# Reading the interface of a minibinder against a DUF3224 protein

The starting design is a 72-residue helical minibinder. Its first and fourth helices lie against the strands of its target, a DUF3224 domain-containing protein from Terriglobus roseus.

Target: MLLFRMTAFLMLALPIHAFSQSVVSASETAKPGFERTAKMHATGTFQVSVKPAEASEIGKAAGLGRMTIDKVWSGGIEGTSKGEMTTSAVGSAMAYVALETMNVKIDGKSGTFVFSHKATMDSTDPKTGVMDIAVLPNTGTGELKGIEGSLQITIDKSGHSYDFTYTLPAK

Starting design: MDYDELSSKQGRSFAFVFSGFAQFGSDKEKVKKYFDEVVEKYKDDYLEEAFKELFEDMSDDDLEAFISFAGI

A model of the two together, with the target as the first chain:
Amino acid sequence: MLLFRMTAFLMLALPIHAFSQSVVSASETAKPGFERTAKMHATGTFQVSVKPAEASEIGKAAGLGRMTIDKVWSGGIEGTSKGEMTTSAVGSAMAYVALETMNVKIDGKSGTFVFSHKATMDSTDPKTGVMDIAVLPNTGTGELKGIEGSLQITIDKSGHSYDFTYTLPAK
Amino acid sequence: MDYDELSSKQGRSFAFVFSGFAQFGSDKEKVKKYFDEVVEKYKDDYLEEAFKELFEDMSDDDLEAFISFAGI
Repeated sequence: MLLFRMTAFLMLALPIHAFSQSVVSASETAKPGFERTAKMHATGTFQVSVKPAEASEIGKAAGLGRMTIDKVWSGGIEGTSKGEMTTSAVGSAMAYVALETMNVKIDGKSGTFVFSHKATMDSTDPKTGVMDIAVLPNTGTGELKGIEGSLQITIDKSGHSYDFTYTLPAK
Repeated sequence: MDYDELSSKQGRSFAFVFSGFAQFGSDKEKVKKYFDEVVEKYKDDYLEEAFKELFEDMSDDDLEAFISFAGI
């Protein structure tokens, strides 16, 4: 059975933790009185290193895992990013969250900002998979001050491709 | 083996499996090379068994779903 085989990979975590609820987030609309650019797209690829890391004592006690993220971005986004991820797997319920600090040039504009990542999936029904990667509001610096947006990642044989949809405050 | 020891081994297995697919996605040659390197580095029978079961037991559809989930 497909469920049994996926669950066999994760089965040994089954009985212990209270369920985590998915958090539905809603982004606030742009401030009244100020225009934003039309939605822009930056596309390209990145290379990523995702490494297991030792969780804190409280993280271990809570049954959480920790990983680190390093990326090199090419194309419409150029630069590097670093982040940390917290993971949870309770039976078939899998989740991670991450914060990733971008240090990049996008379409000629340089600055920093933070991506927030949230992903959940029930391994017994992979169609339940949800991934949300968005600019954490008000984290933009330099020429990227006020940046807002979301990221889609496509994975193929050549690696990770992305489509970053974003806006900036209009001058 | 008690529960705490077993959970730690499962956590390590999940972390390396996630890491492999998060980095190399649908490039099965690179994912397998990464897993072979992990097995060689740690010499951990539990990791080796977990990787073997993954490649023997996971359907293509489930693998694609997991790769999408791990697409950080």

Every structure and outcome here is a computed prediction, and none comes from an assay. Each variant is built on, and compared with, the current lead. Mutations always refer to the binder.

## The middle of helix 1

Problem: F18 rests against target V50, M67, M85 and Y96. What does F18M do?

Solution: The ranking hardly moves, so the starting design stays. The binder repositions, and methionine keeps these partners except V50. A flexible hydrophobic chain seems an adequate substitute for the ring.

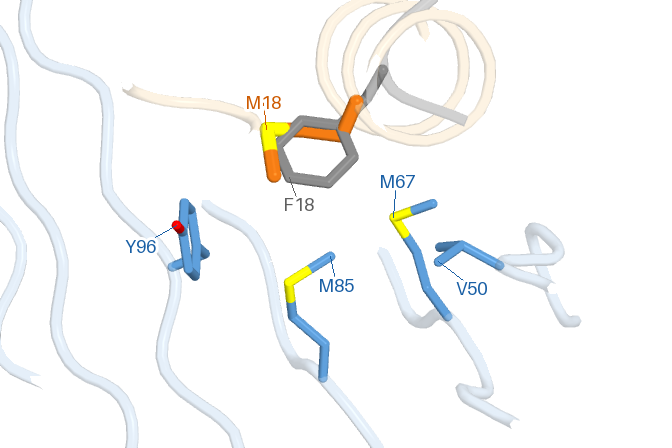
F18M beside target V50, M67, M85 and Y96, with the old side chain gray, the new one orange and target residues blue. Only one of the repeated predictions is pictured each time, with dashes for its possible hydrogen bonds; the description keeps to bonds found in a majority of the models.

Problem: A15 touches only target P52. How does A15M fare?

Solution: It ranks better and becomes the current lead. The binder settles differently, with M15 reaching target G65 and M67 as well as P52. The longer chain probably covers surface that alanine leaves bare.

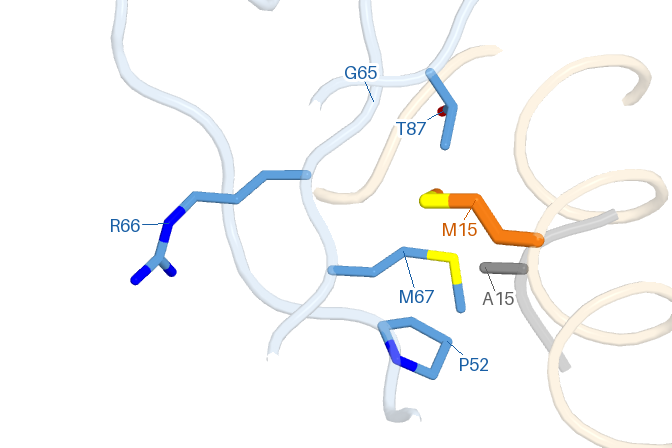
A15M with target P52, G65, R66, M67 and T87.

## Helix 4 and the flanks of helix 1

Problem: I67 leans on target I155. What follows from I67V?

Solution: Predicted binding is essentially unchanged, and I67 stays. Valine still meets I155, so the extra carbon appears to matter little.

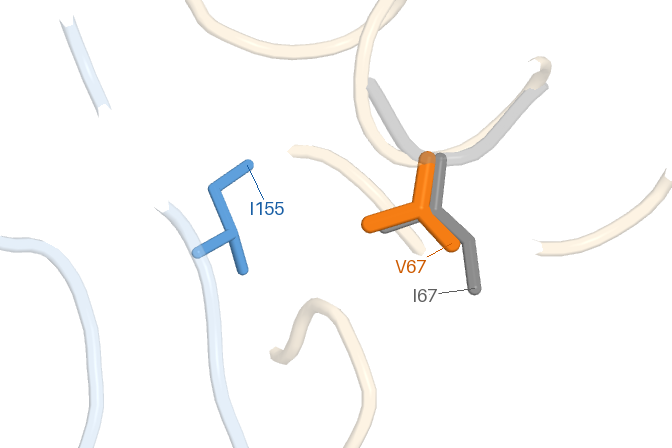
I67V beside target I155.

Problem: E5 lies near target E54 and forms a salt bridge with K60, while F16 touches target P52 and F66 meets target M121. What if E5M, F16R and F66I come together?

Solution: The variant ranks far worse. M5 makes no lasting contact, R16 only grazes P52, and I66 trades M121 for target P126. Any of these changes could be responsible.

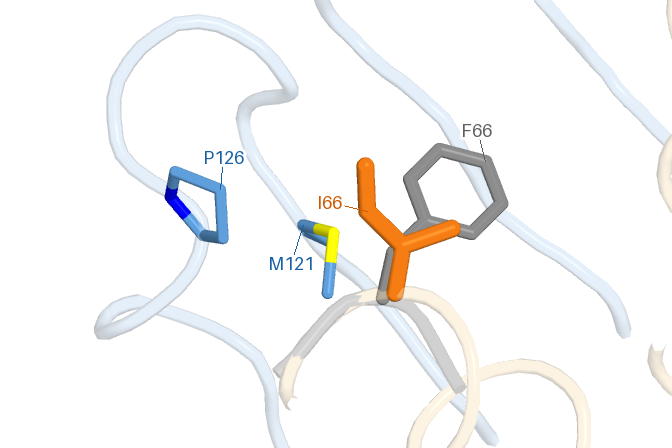
F66I with target M121 and P126.

Problem: F69 nestles among target M94, Y96, A119, T120 and M121, and its backbone hydrogen-bonds to Y96. What is the effect of F69T?

Solution: Predicted binding is far weaker. Threonine retains only M121, and the hydrogen bond disappears. A small polar side chain probably cannot fill this largely hydrophobic pocket.

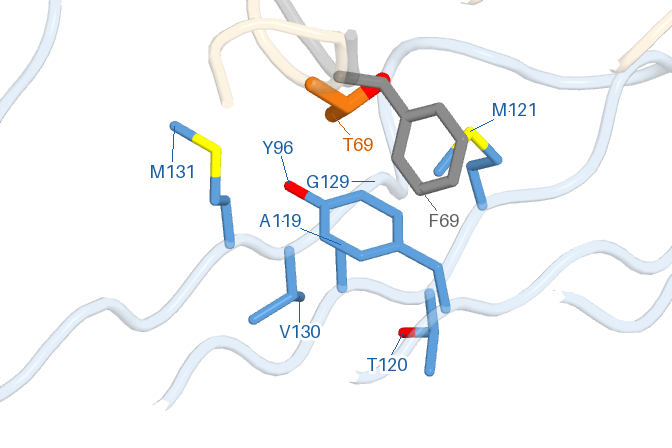
F69T among target Y96, A119, T120, M121, G129, V130 and M131.

## Along helix 1 and into the next loop

Problem: S8 and G11 have no persistent target partners, and A70 brushes target Y96 and I155. How do S8K, G11N and A70M fare together?

Solution: The combination is predicted to bind more tightly, and all three mutations enter the current lead. N11 hydrogen-bonds to the backbones of target G63 and T87 and to the T87 side chain, and also touches S88. K8 merely skims target K60, and M70 stays peripheral. Asparagine's amide, both a donor and an acceptor, is a plausible contributor, though this variant does not isolate it.

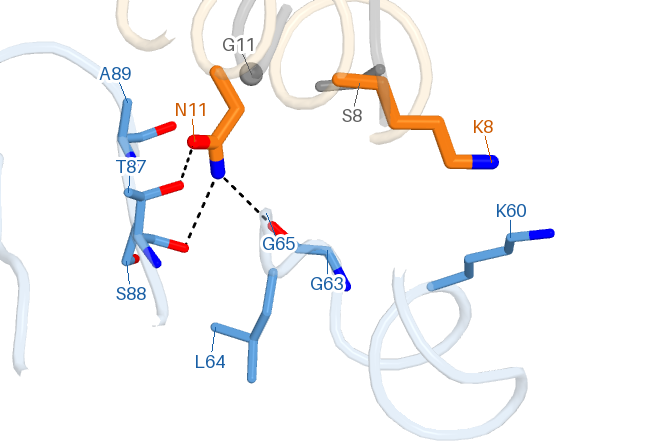
G11N and S8K near target K60, G63, L64, G65, T87, S88 and A89.

Problem: N11 bonds to target G63 and T87, M15 covers target P52, G65 and M67, and Y46 in helix 3 contacts target M1 and L2. What comes of N11T, M15A and Y46K?

Solution: This set ranks far worse. T11 loses the hydrogen bonds, A15 keeps only P52, and K46 disengages. Reversing the earlier gain at position 15 probably costs something, but the shares cannot be separated.

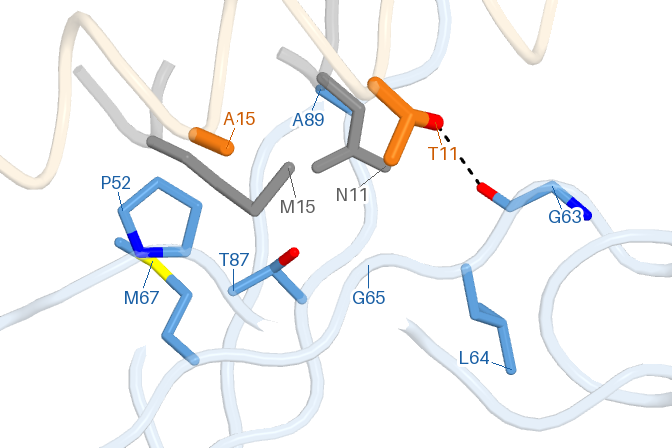
N11T and M15A with target P52, G63, L64, G65, M67, T87 and A89.

Problem: S26, in the loop after helix 1, hydrogen-bonds to the backbones of target D156 and K157. How does S26I compare?

Solution: It is predicted to bind more weakly. Isoleucine touches target I155, D156 and K157, but the hydrogen bonds are gone. Nonpolar contact seems a poor exchange along this polar loop.

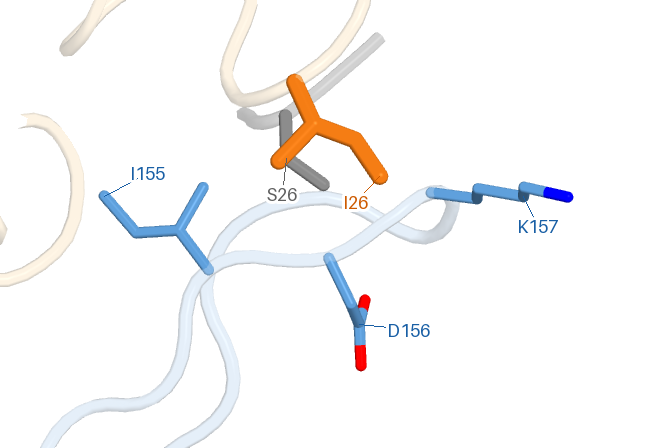
S26I beside target I155, D156 and K157.

Problem: N11 still holds target G63 and T87. What happens with N11F alone?

Solution: The ranking falls steeply. The ring lies against target L64 and G65 without asparagine's hydrogen bonds, and binder F14 loses target T87. This suggests that the site rewards polar pairing over bulk.

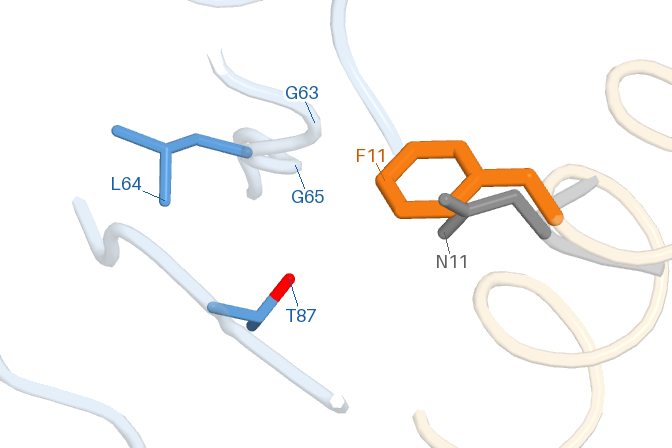
N11F with target G63, L64, G65 and T87, the old binder overlaid on the new pose.

## The hydrophobic face and its edges

Problem: E53 touches target L2, F69 occupies its pocket by target Y96, and G71 hovers near target I153 and I155. What do E53F, F69L and G71F bring?

Solution: Predicted binding is much weaker. The binder moves, with F53 meeting target F9 and F71 meeting target I153, T154 and I155. L69 keeps M121 and the bond to Y96, but swaps its other partners for target L14 and F19. Disrupting that pocket may matter, though no mutation is isolated.

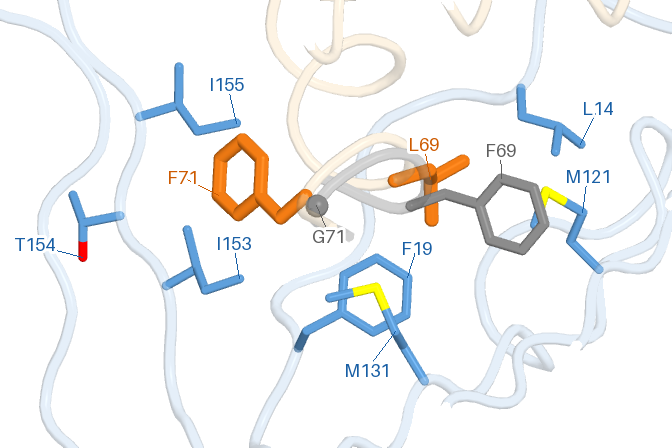
F69L and G71F with target L14, F19, M121, M131, I153, T154 and I155.

Problem: F18 sits against target V50, M67, M85 and Y96. Where does F18W rank?

Solution: Far below the current lead. Tryptophan exchanges V50 for target M94, while binder N11 loses its bond to the target T87 backbone and binder F69 its bond to target Y96. Since methionine is tolerated here, the larger ring probably crowds the interface.

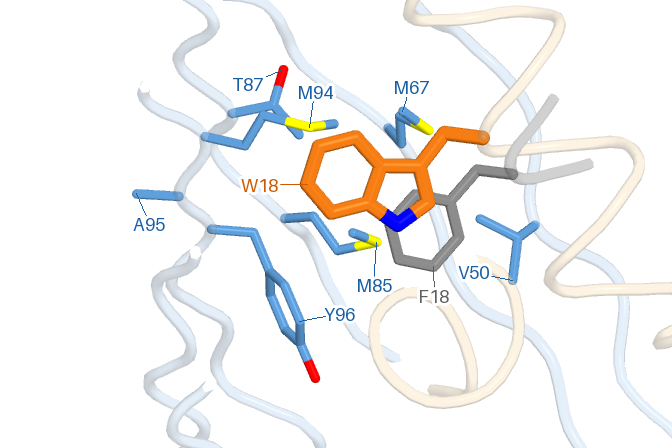
F18W among target V50, M67, M85, T87, M94, A95 and Y96.

Problem: In the current lead, E5 has no stable partner on the target. What does E5K change?

Solution: The two rank about level, and E5 stays. Lysine finds no partner either, which likely explains why reversing the charge matters so little.

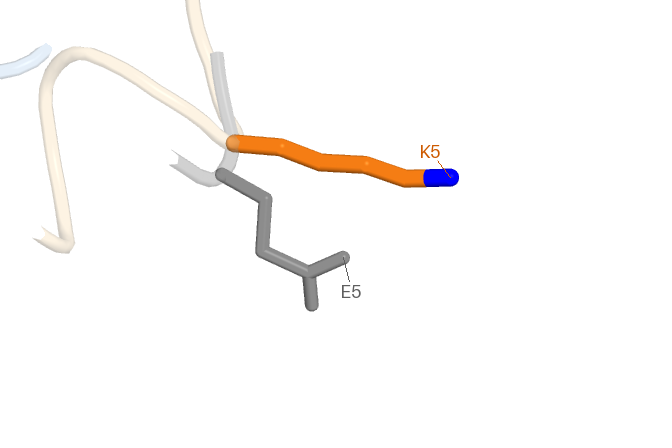
E5K, with no target residue close enough to draw.

Problem: F14 covers target T87, A89 and M94, L54 touches target F4, and M58 touches target F4 and M6. How do F14I, L54Y and M58F perform?

Solution: Together they are predicted to bind far more weakly. I14 and Y54 lose contact, F58 moves to target P126, and binder N11 loses its bonds to the target backbone. The ring at position 14 may support that network, but the other mutations cloud the inference.

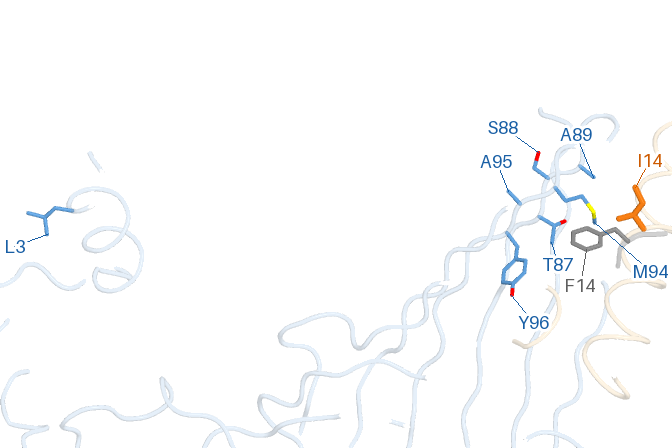
F14I near target L3, T87, S88, A89, M94, A95 and Y96.

Problem: G71 only grazes target Y96, M131, I133, I153 and I155. What is the result of G71A?

Solution: Predicted binding is stronger, and this variant becomes the current lead. The added methyl group settles against I153 and I155, probably filling a small hydrophobic gap. Some contacts with target L3 and F4 vanish, which suggests they are dispensable.

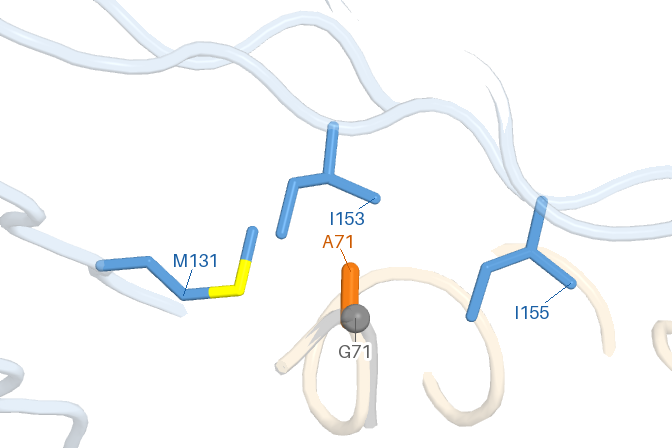
G71A with target M131, I153 and I155.

Problem: S7 and S19 hydrogen-bond to the backbones of target A89 and V50, respectively, and F66 touches target M94 and M121. What about S7N, S19G and F66Y?

Solution: The variant ranks worse. Both serine hydrogen bonds disappear, while Y66 keeps its partners and adds target F4 and P126. The lost bonds may outweigh the added contact, though the effects are entangled.

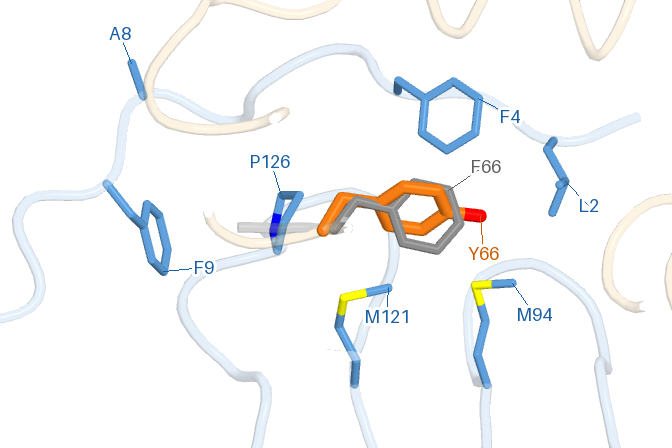
F66Y with target L2, F4, A8, F9, M94, M121 and P126.

## The whole interface

The best design carries S8K, G11N, A15M, A70M and G71A. It ranks far better than the start, and its interface is predicted with confidence.

Final design: MDYDELSKKQNRSFMFVFSGFAQFGSDKEKVKKYFDEVVEKYKDDYLEEAFKELFEDMSDDDLEAFISFMAI

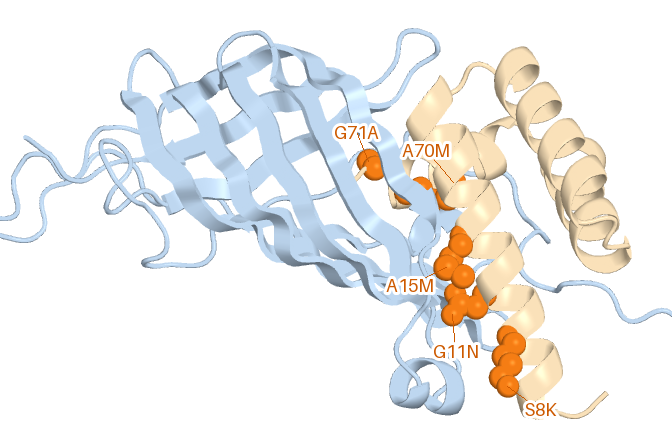
The final complex, with the target pale blue, the binder pale orange and side chains that differ from the start as orange spheres.

The predictions favor a hydrophobic center with closely fitted side chains. Binder position 69 suits phenylalanine beside target M94, Y96 and M121, and position 18 takes phenylalanine or methionine against target M67, M85 and Y96. Methionine at 15 reaches target P52, G65 and M67, while alanine at 71 meets target I153 and I155. Binder F14, F66 and I72 complete this face, though their individual worth is untested.

Around it, the predictions favor small polar residues that bond to the target's backbone: N11 to target G63 and T87, S26 to target D156 and K157, and, less certainly, S7 and S19. They disfavor hydrophobic replacements at 11 or 26, tryptophan at 18 and threonine at 69.